Mutating a nanobody against a phage tail protein

A methionine on a helix, with a flexible, water-avoiding side chain, lies amid the site considered here. The target is a phage tail protein from Rhodobacterales, possibly a single domain of it, and the binder is a nanobody. All structures and changes in binding come from computation, not experiment.

Target sequence: MTQLVLNALTDHYNRLRLQCYVVPGITQADGGPLEIYYDPPTNAQGNEIQTRAKGNTALTTLYTVLLLAKDKDGNRLFDDSAGTVQALTENVPGRVLTGIAAAIMTFSDGAKLGNSSSPAPTPDLSTG

Starting nanobody: EVQLQASGGGFVQPGGSLRLSCAASGSISSIGIVGWFRQAPGKEREFVSAITTRLVPLSYYADSVKGRFTISRDNSKNTVYLQMNSLRAEDTATYYCAPVKDILNPLKDVYWGQGTQVTVSS

The predicted pose of the binder on its target:
Amino acid sequence: MTQLVLNALTDHYNRLRLQCYVVPGITQADGGPLEIYYDPPTNAQGNEIQTRAKGNTALTTLYTVLLLAKDKDGNRLFDDSAGTVQALTENVPGRVLTGIAAAIMTFSDGAKLGNSSSPAPTPDLSTG
Amino acid sequence: EVQLQASGGGFVQPGGSLRLSCAASGSISSIGIVGWFRQAPGKEREFVSAITTRLVPLSYYADSVKGRFTISRDNSKNTVYLQMNSLRAEDTATYYCAPVKDILNPLKDVYWGQGTQVTVSS
Repeated sequence: MTQLVLNALTDHYNRLRLQCYVVPGITQADGGPLEIYYDPPTNAQGNEIQTRAKGNTALTTLYTVLLLAKDKDGNRLFDDSAGTVQALTENVPGRVLTGIAAAIMTFSDGAKLGNSSSPAPTPDLSTG
Repeated sequence: EVQLQASGGGFVQPGGSLRLSCAASGSISSIGIVGWFRQAPGKEREFVSAITTRLVPLSYYADSVKGRFTISRDNSKNTVYLQMNSLRAEDTATYYCAPVKDILNPLKDVYWGQGTQVTVSS
């Protein structure tokens, strides 16, 4: 009983891995769009973000991106070295970090998969 | 579908404080991002603040309210709050809460119902 439930929860989570956010207006050197991948955040990851941010709103955004953003192969994009933290703080516009962090924290949990027609509130006039 | 209802407006003197509530008819975590908006007579609609409703709260503020307003939430009560301090006459407006689909363009495709009036006057 317990193992069957754990297997079902794990299979559900694995189907939701590597969700994708296309960063508006940024093109990579090869001409393709900048794509950021992420898994649904776990409670442990949320706790780690909040521990590092110590209640600072800008740092919460930063550590959400730093700890959770991945490439298309599921590898983390950023290590947590002081140099990487400094580069994200100083060289990346805050609006870019905001978009990535919000996408990660609005992850689909099976009821809303990005471009799906989920019954979640959608004020998008273009779809109806 | 989860509906949002703003309340808690009133009259307040300049420098005063007021707390608005945005109560959901169901789980706010299903919404993703809840935003506060305002509109004064003769003025354009304005984004005020937003908060993500899952796991880690990420909070965002318009420049005009940064440092004076604080957005928060209590998922157990399915409610988002806007604490407004150091109120000024220019904060006078009807305040609305609504889901935000695009945090980078929070006014895009937003629809809101009844708001709550905040009047700041001496």

Residues are numbered sequentially along each chain, not by an antibody scheme. Mutations are always in the nanobody, and the residues they touch belong to the target. Each mutant is built from and compared with the baseline, the best design so far.

1. What does L55S+L104V do? Leu55 in CDR2 rests against target Pro41, Asn43 and Gly46. Leu104 in CDR3 meets target Pro24, Arg95 and Gly99, and its backbone hydrogen-bonds to Arg95. Result: Predicted binding is greatly reduced, and no reliable pose emerges. Both replacements are shorter, so lost nonpolar contact in either loop may be responsible.

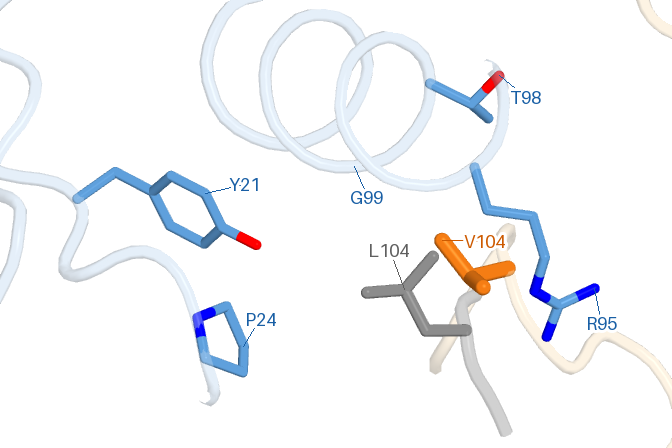
L104V near target Pro24, Arg95 and Gly99, with the old side chain gray, the new one orange and target residues blue. In every panel, a dashed line is a polar contact in that particular model; only those that persist from model to model count as bonds in the text.

2. How does R54L+S59Q fare in CDR2? Arg54 lies against target Phe107 and hydrogen-bonds to its backbone, while Ser59 only grazes Thr57. Result: The mutant ranks far worse and cannot be placed with confidence. A leucine side chain cannot donate a hydrogen bond, a plausible cause, though Gln59 may contribute.

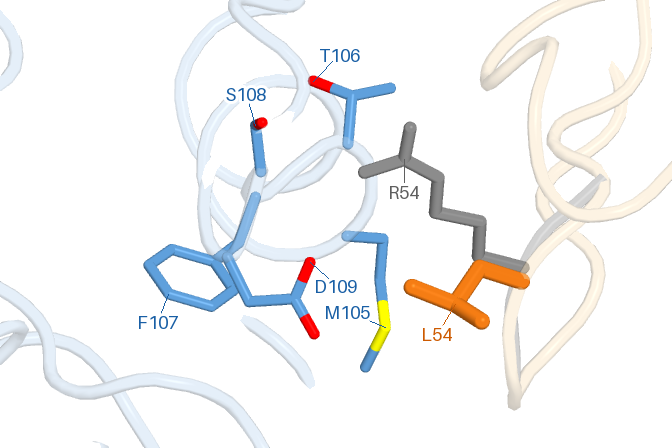
R54L beside target Thr106, Phe107 and Asp109.

3. What follows from V56S+Y111V? Val56 in CDR2 nestles among target Gly46, Ile49, Gln50 and Met105; Tyr111 in CDR3 has no lasting contact. Result: The pair is predicted to be very damaging, leaving the binding mode uncertain. Polar serine probably suits this largely nonpolar niche badly, and losing Tyr111 could also unsettle CDR3.

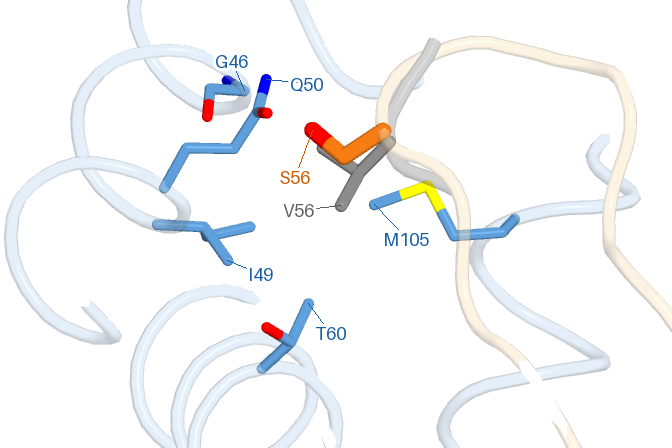
V56S, overlaid on the baseline pose, among target Gly46, Ile49, Gln50 and Met105.

4. What about V56Y+N105Q? Val56, between target Ile49 and Met105, becomes a large aromatic, and the nanobody's Asn105, a CDR3 residue without a regular target partner, lengthens. Result: This is a much poorer predicted binder, with no dependable pose. Together with mutant 3, it suggests that the niche needs a compact nonpolar group, although neither mutant isolates position 56.

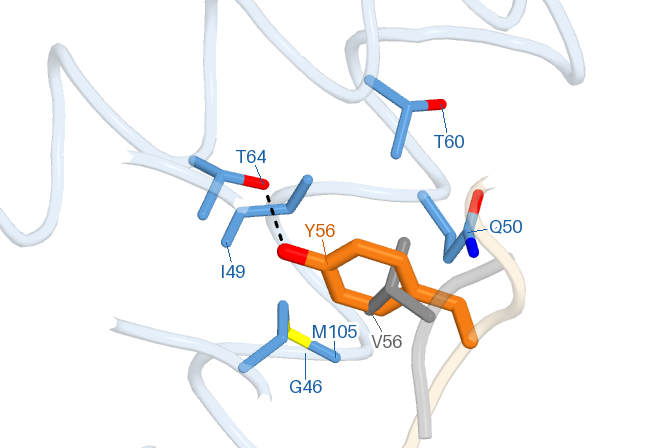
V56Y among target Gly46, Ile49, Gln50 and Met105.

5. How does R54G+L58F compare? It removes the arginine that engages target Phe107 and enlarges CDR2's Leu58, which sits against target Thr60, Ala101 and Met105. Result: It ranks far worse, and its placement is unresolved. Glycine gives up the arginine's side-chain contacts, and a rigid ring may crowd the target's helices; either could suffice.

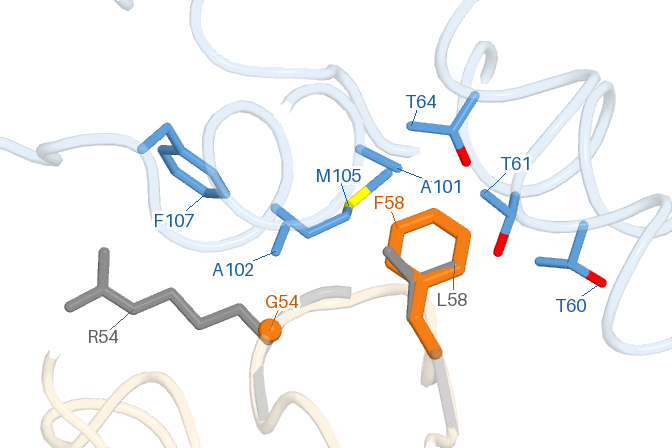
L58F+R54G, overlaid on the baseline pose, with target Thr60, Ala101, Met105 and Phe107.

6. What is the effect of L55F+D109A? Leu55 touches target Pro41, Asn43 and Gly46, while the nanobody's Asp109 in CDR3 makes no steady contact. Result: Predicted binding is sharply reduced, without a trustworthy pose. Phenylalanine may be too bulky here, or the aspartate may help shape its own loop.

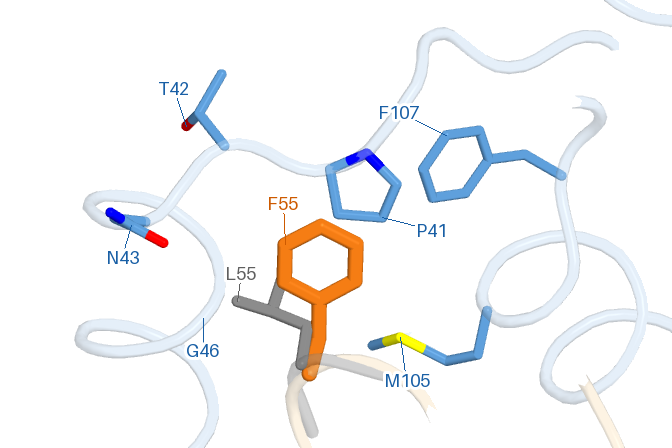
L55F near target Pro41, Asn43 and Gly46.

7. Where does G32D+S59M rank? Gly32 in CDR1 only brushes target Thr106, as Ser59 does Thr57. Result: It ranks better and becomes the baseline. The pose shifts, Asp32 settles against Thr106, and Leu104 gains contact with target Thr98, while Met59 still only skims Thr57. A side chain at position 32 plausibly fills empty space, but the credit cannot be divided.

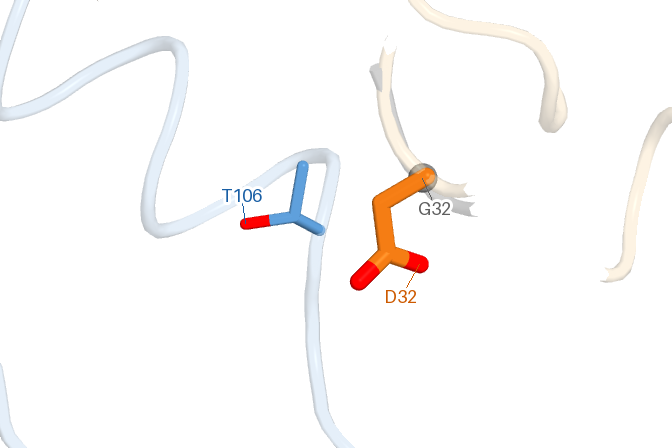
G32D beside target Thr106.

8. What does M59Y+L104H do? Met59 is marginal to target Thr57, whereas Leu104 now lies along Arg95, Thr98 and Gly99, keeping its backbone hydrogen bond. Result: The pair is predicted to be highly damaging, and no convincing complex forms. Histidine's flat, polar ring probably fits the helix less well than leucine, though the tyrosine could also interfere.

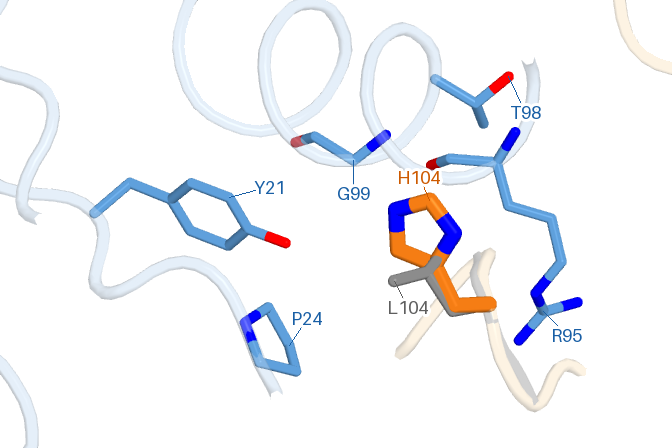
L104H, overlaid on the baseline pose, near target Arg95, Thr98 and Gly99.

9. How does L55F+I103T fare? In this baseline Leu55 contacts target Pro41 and Asn43, and Ile103 in CDR3 leans on Thr98. Result: It is a far poorer predicted binder whose pose stays in doubt. Threonine keeps isoleucine's branching but offers less nonpolar surface, which may add to any crowding from Phe55.

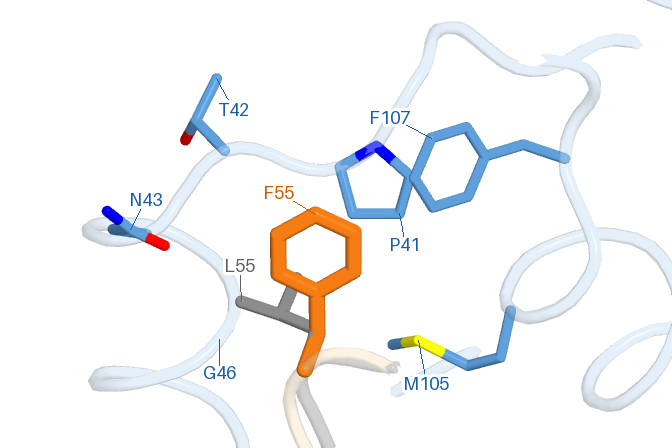
L55F, overlaid on the baseline pose, near target Pro41, Asn43 and Gly46.

10. What happens with D32G+L55W? Asp32, against target Thr106, reverts to glycine, and Leu55, against Pro41 and Asn43, becomes tryptophan. Result: Predicted binding is much reduced. Trp55 reaches Pro41 and Met105, and the nanobody's Thr52 gains Thr106, but Gly32 hardly meets the target and Arg54 loses its salt bridge to target Asp109. The large ring may disturb its neighbor, so new contacts need not mean a better fit.

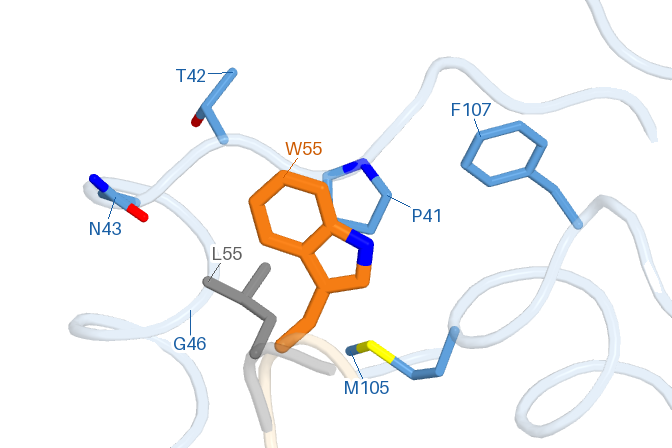
L55W near target Pro41, Met105 and Phe107.

11. What do the isomer swaps I33L+L104I do? Ile33 in CDR1 touches target Thr106, and Leu104 lines Arg95, Thr98 and Gly99. Result: The mutant ranks far worse, with no reliable pose. Side-chain size and hydrophobicity hardly change, so the position of the branch probably matters at one or both sites.

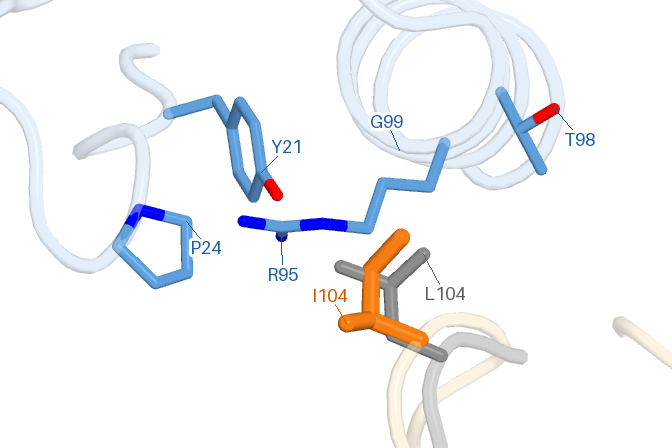
L104I near target Pro24, Arg95, Thr98 and Gly99.

12. How does D32A+L55F compare? Asp32 rests on target Thr106, and Leu55 on Pro41 and Asn43. Result: It is predicted to be severely damaging. Ala32 retains Thr106 and Phe55 spreads over Pro41, Thr42, Asn43 and Gly46, but the pose moves and Arg54 no longer lies against target Phe107. As with tryptophan, an aromatic at 55 may be accommodated at the arginine's expense.

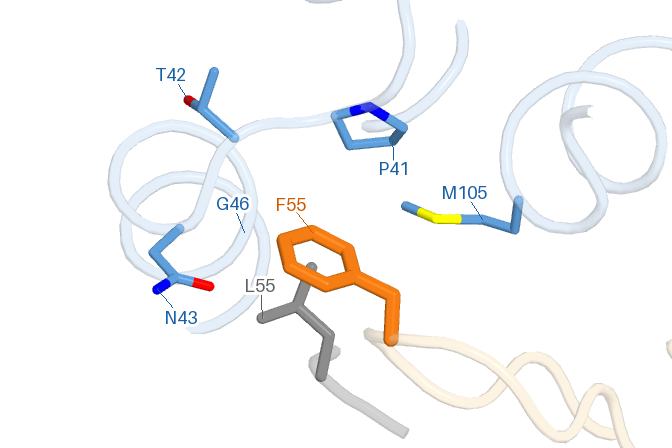
L55F with target Pro41, Thr42, Asn43 and Gly46.

13. What does D32L+L104E bring? It removes a charge beside target Thr106 and adds one where Leu104 meets Arg95, Thr98 and Gly99. Result: Predicted binding is heavily reduced, and the pose is indeterminate. Glutamate could in principle pair with Arg95, but the loss of leucine's nonpolar surface probably matters more. Leu32 cannot be judged separately here.

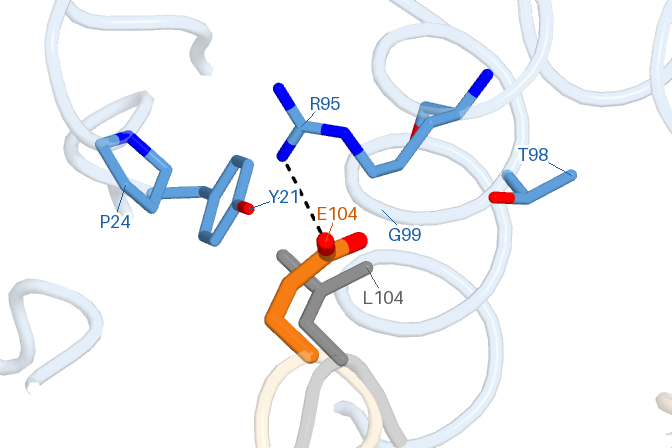
L104E near target Arg95, Thr98 and Gly99.

14. Where does I33M+M59S rank? Ile33 contacts target Thr106, and Met59 is at the fringe of Thr57. Result: It ranks worse. In a shifted pose, Met33 only grazes Ala102 and Thr106 and Ser59 remains peripheral, although Val56 gains target Ile49. Flexible methionine may sit less snugly than isoleucine, or the reversion at 59 may carry a cost.

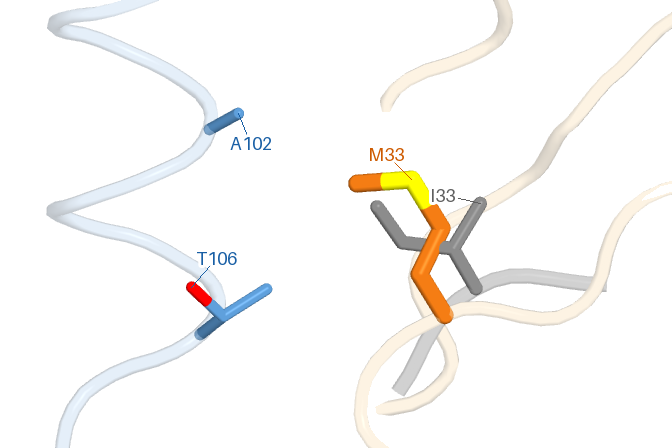
I33M beside target Ala102 and Thr106.

15. What follows from V56A+L104I? Val56 currently touches target Gly46, Gln50 and Met105, while Leu104 follows the helix from Arg95 to Gly99. Result: This is a much poorer predicted binder that finds no credible pose. Alanine probably underfills the niche, and isoleucine may present the wrong shape, as suspected in mutant 11.

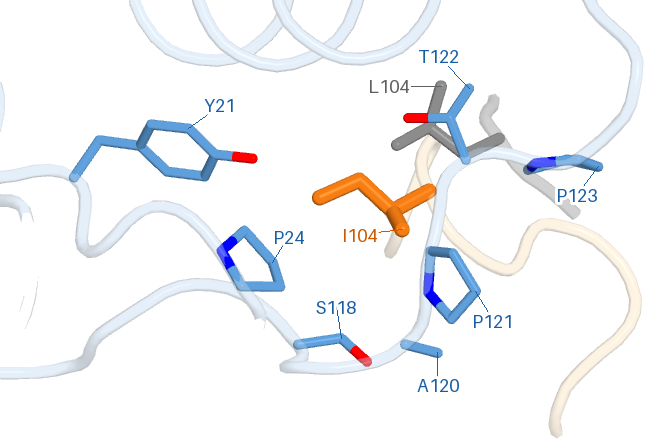
L104I with target Tyr21, Pro24, Pro121 and Pro123.

16. What is the effect of D32G+D109A? The nanobody's Asp32 touches target Thr106, while its Asp109 has no consistent partner. Result: Predicted binding is reduced. Gly32 scarcely reaches Thr106, Ala109 stays uninvolved, and Leu104 loses target Thr98. This reverses the contact gains of mutant 7, suggesting that a side chain at 32 helps, though D109A may share the blame.

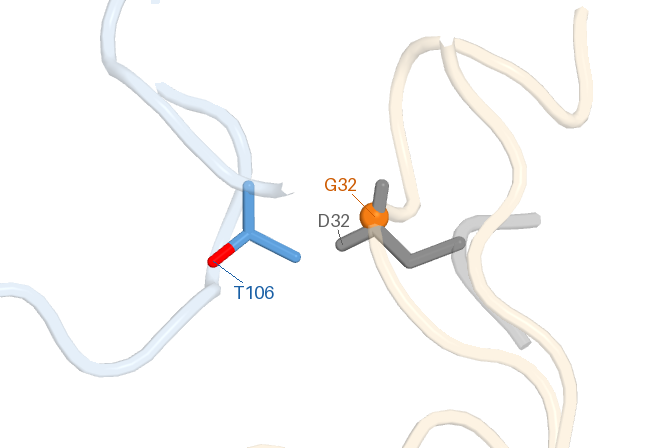
D32G beside target Thr106.

17. How does D32L+L55V fare? Asp32, on target Thr106, becomes nonpolar, and Leu55, on Pro41 and Asn43, becomes shorter. Result: Predicted binding is improved, and both mutations enter the baseline. Leu32 keeps Thr106, Val55 contacts Pro41, Met105 and Phe107, and Val56 gains Ile49. Compact valine seems to fit this hydrophobic cluster, and leucine may suit the threonine's methyl group, but neither is tested alone. Leu32's presence here also points to Glu104 as the likelier problem in mutant 13.

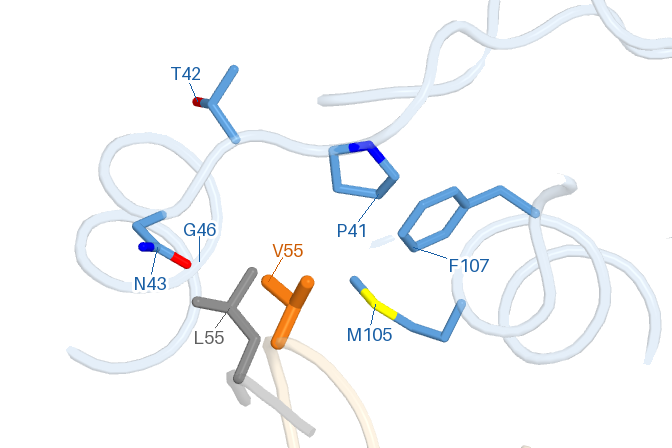
L55V among target Pro41, Met105 and Phe107.

18. What does S30G+L104V do? Ser30 in CDR1 has no persistent target contact; Leu104 lies against target Arg95, Thr98 and Gly99, with its backbone bonded to Arg95. Result: The mutant ranks far worse. The pose shifts, Gly30 stays clear of the target, and Val104 only brushes Arg95 and Gly99, without the hydrogen bond. Valine is probably too short to hold the loop in place, although glycine could also loosen CDR1.

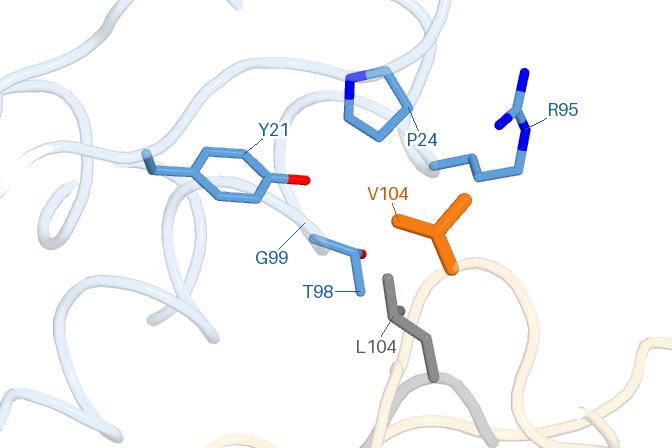
L104V near target Arg95, Thr98 and Gly99.

The best design is mutant 17, which carries G32L+L55V+S59M relative to the start. It ranks far better than the starting nanobody, and its interface is predicted with confidence.

Final nanobody: EVQLQASGGGFVQPGGSLRLSCAASGSISSILIVGWFRQAPGKEREFVSAITTRVVPLMYYADSVKGRFTISRDNSKNTVYLQMNSLRAEDTATYYCAPVKDILNPLKDVYWGQGTQVTVSS

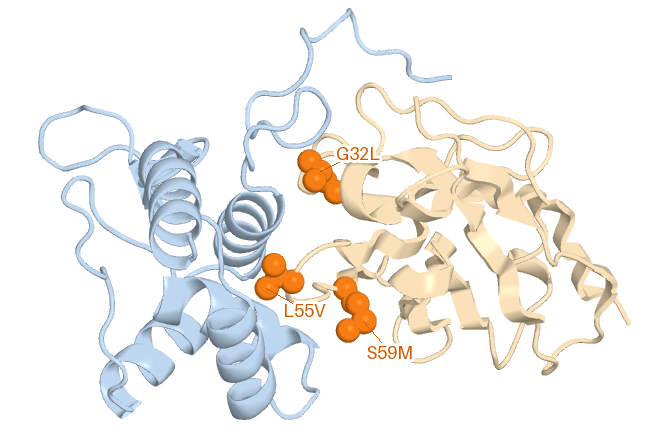
The final complex, with the target pale blue, the nanobody pale orange and side chains that differ from the start as orange spheres.

What does this target want? The predictions favor closely fitted aliphatic side chains around target Met105, which the nanobody surrounds with Thr52, Val55, Val56 and Leu58. Valine is the preferred size at 55 and 56. At the edge of this patch they favor Arg54, which hydrogen-bonds to the backbone of target Phe107 and forms a salt bridge with target Asp109.

Along the helix bearing Met105, they favor the nanobody's Leu32 and Ile33 against target Thr106, Ile103 against Thr98 and Ala102, and Leu104 against Arg95, Thr98 and Gly99 with its backbone hydrogen bond intact. The nanobody's framework Tyr60 also meets target Thr98 but is never varied, and contacts do not explain any benefit from Met59.

The predictions disfavor aromatics at nanobody positions 55, 56 and 58, serine at 55 or 56, alanine at 56, glycine at 32, loss of Arg54, and every replacement tried for Ile33, Ile103 or Leu104, even an isomer. Because all mutations come in pairs, these preferences are inferences, firmest where they recur, as at 55 and 104.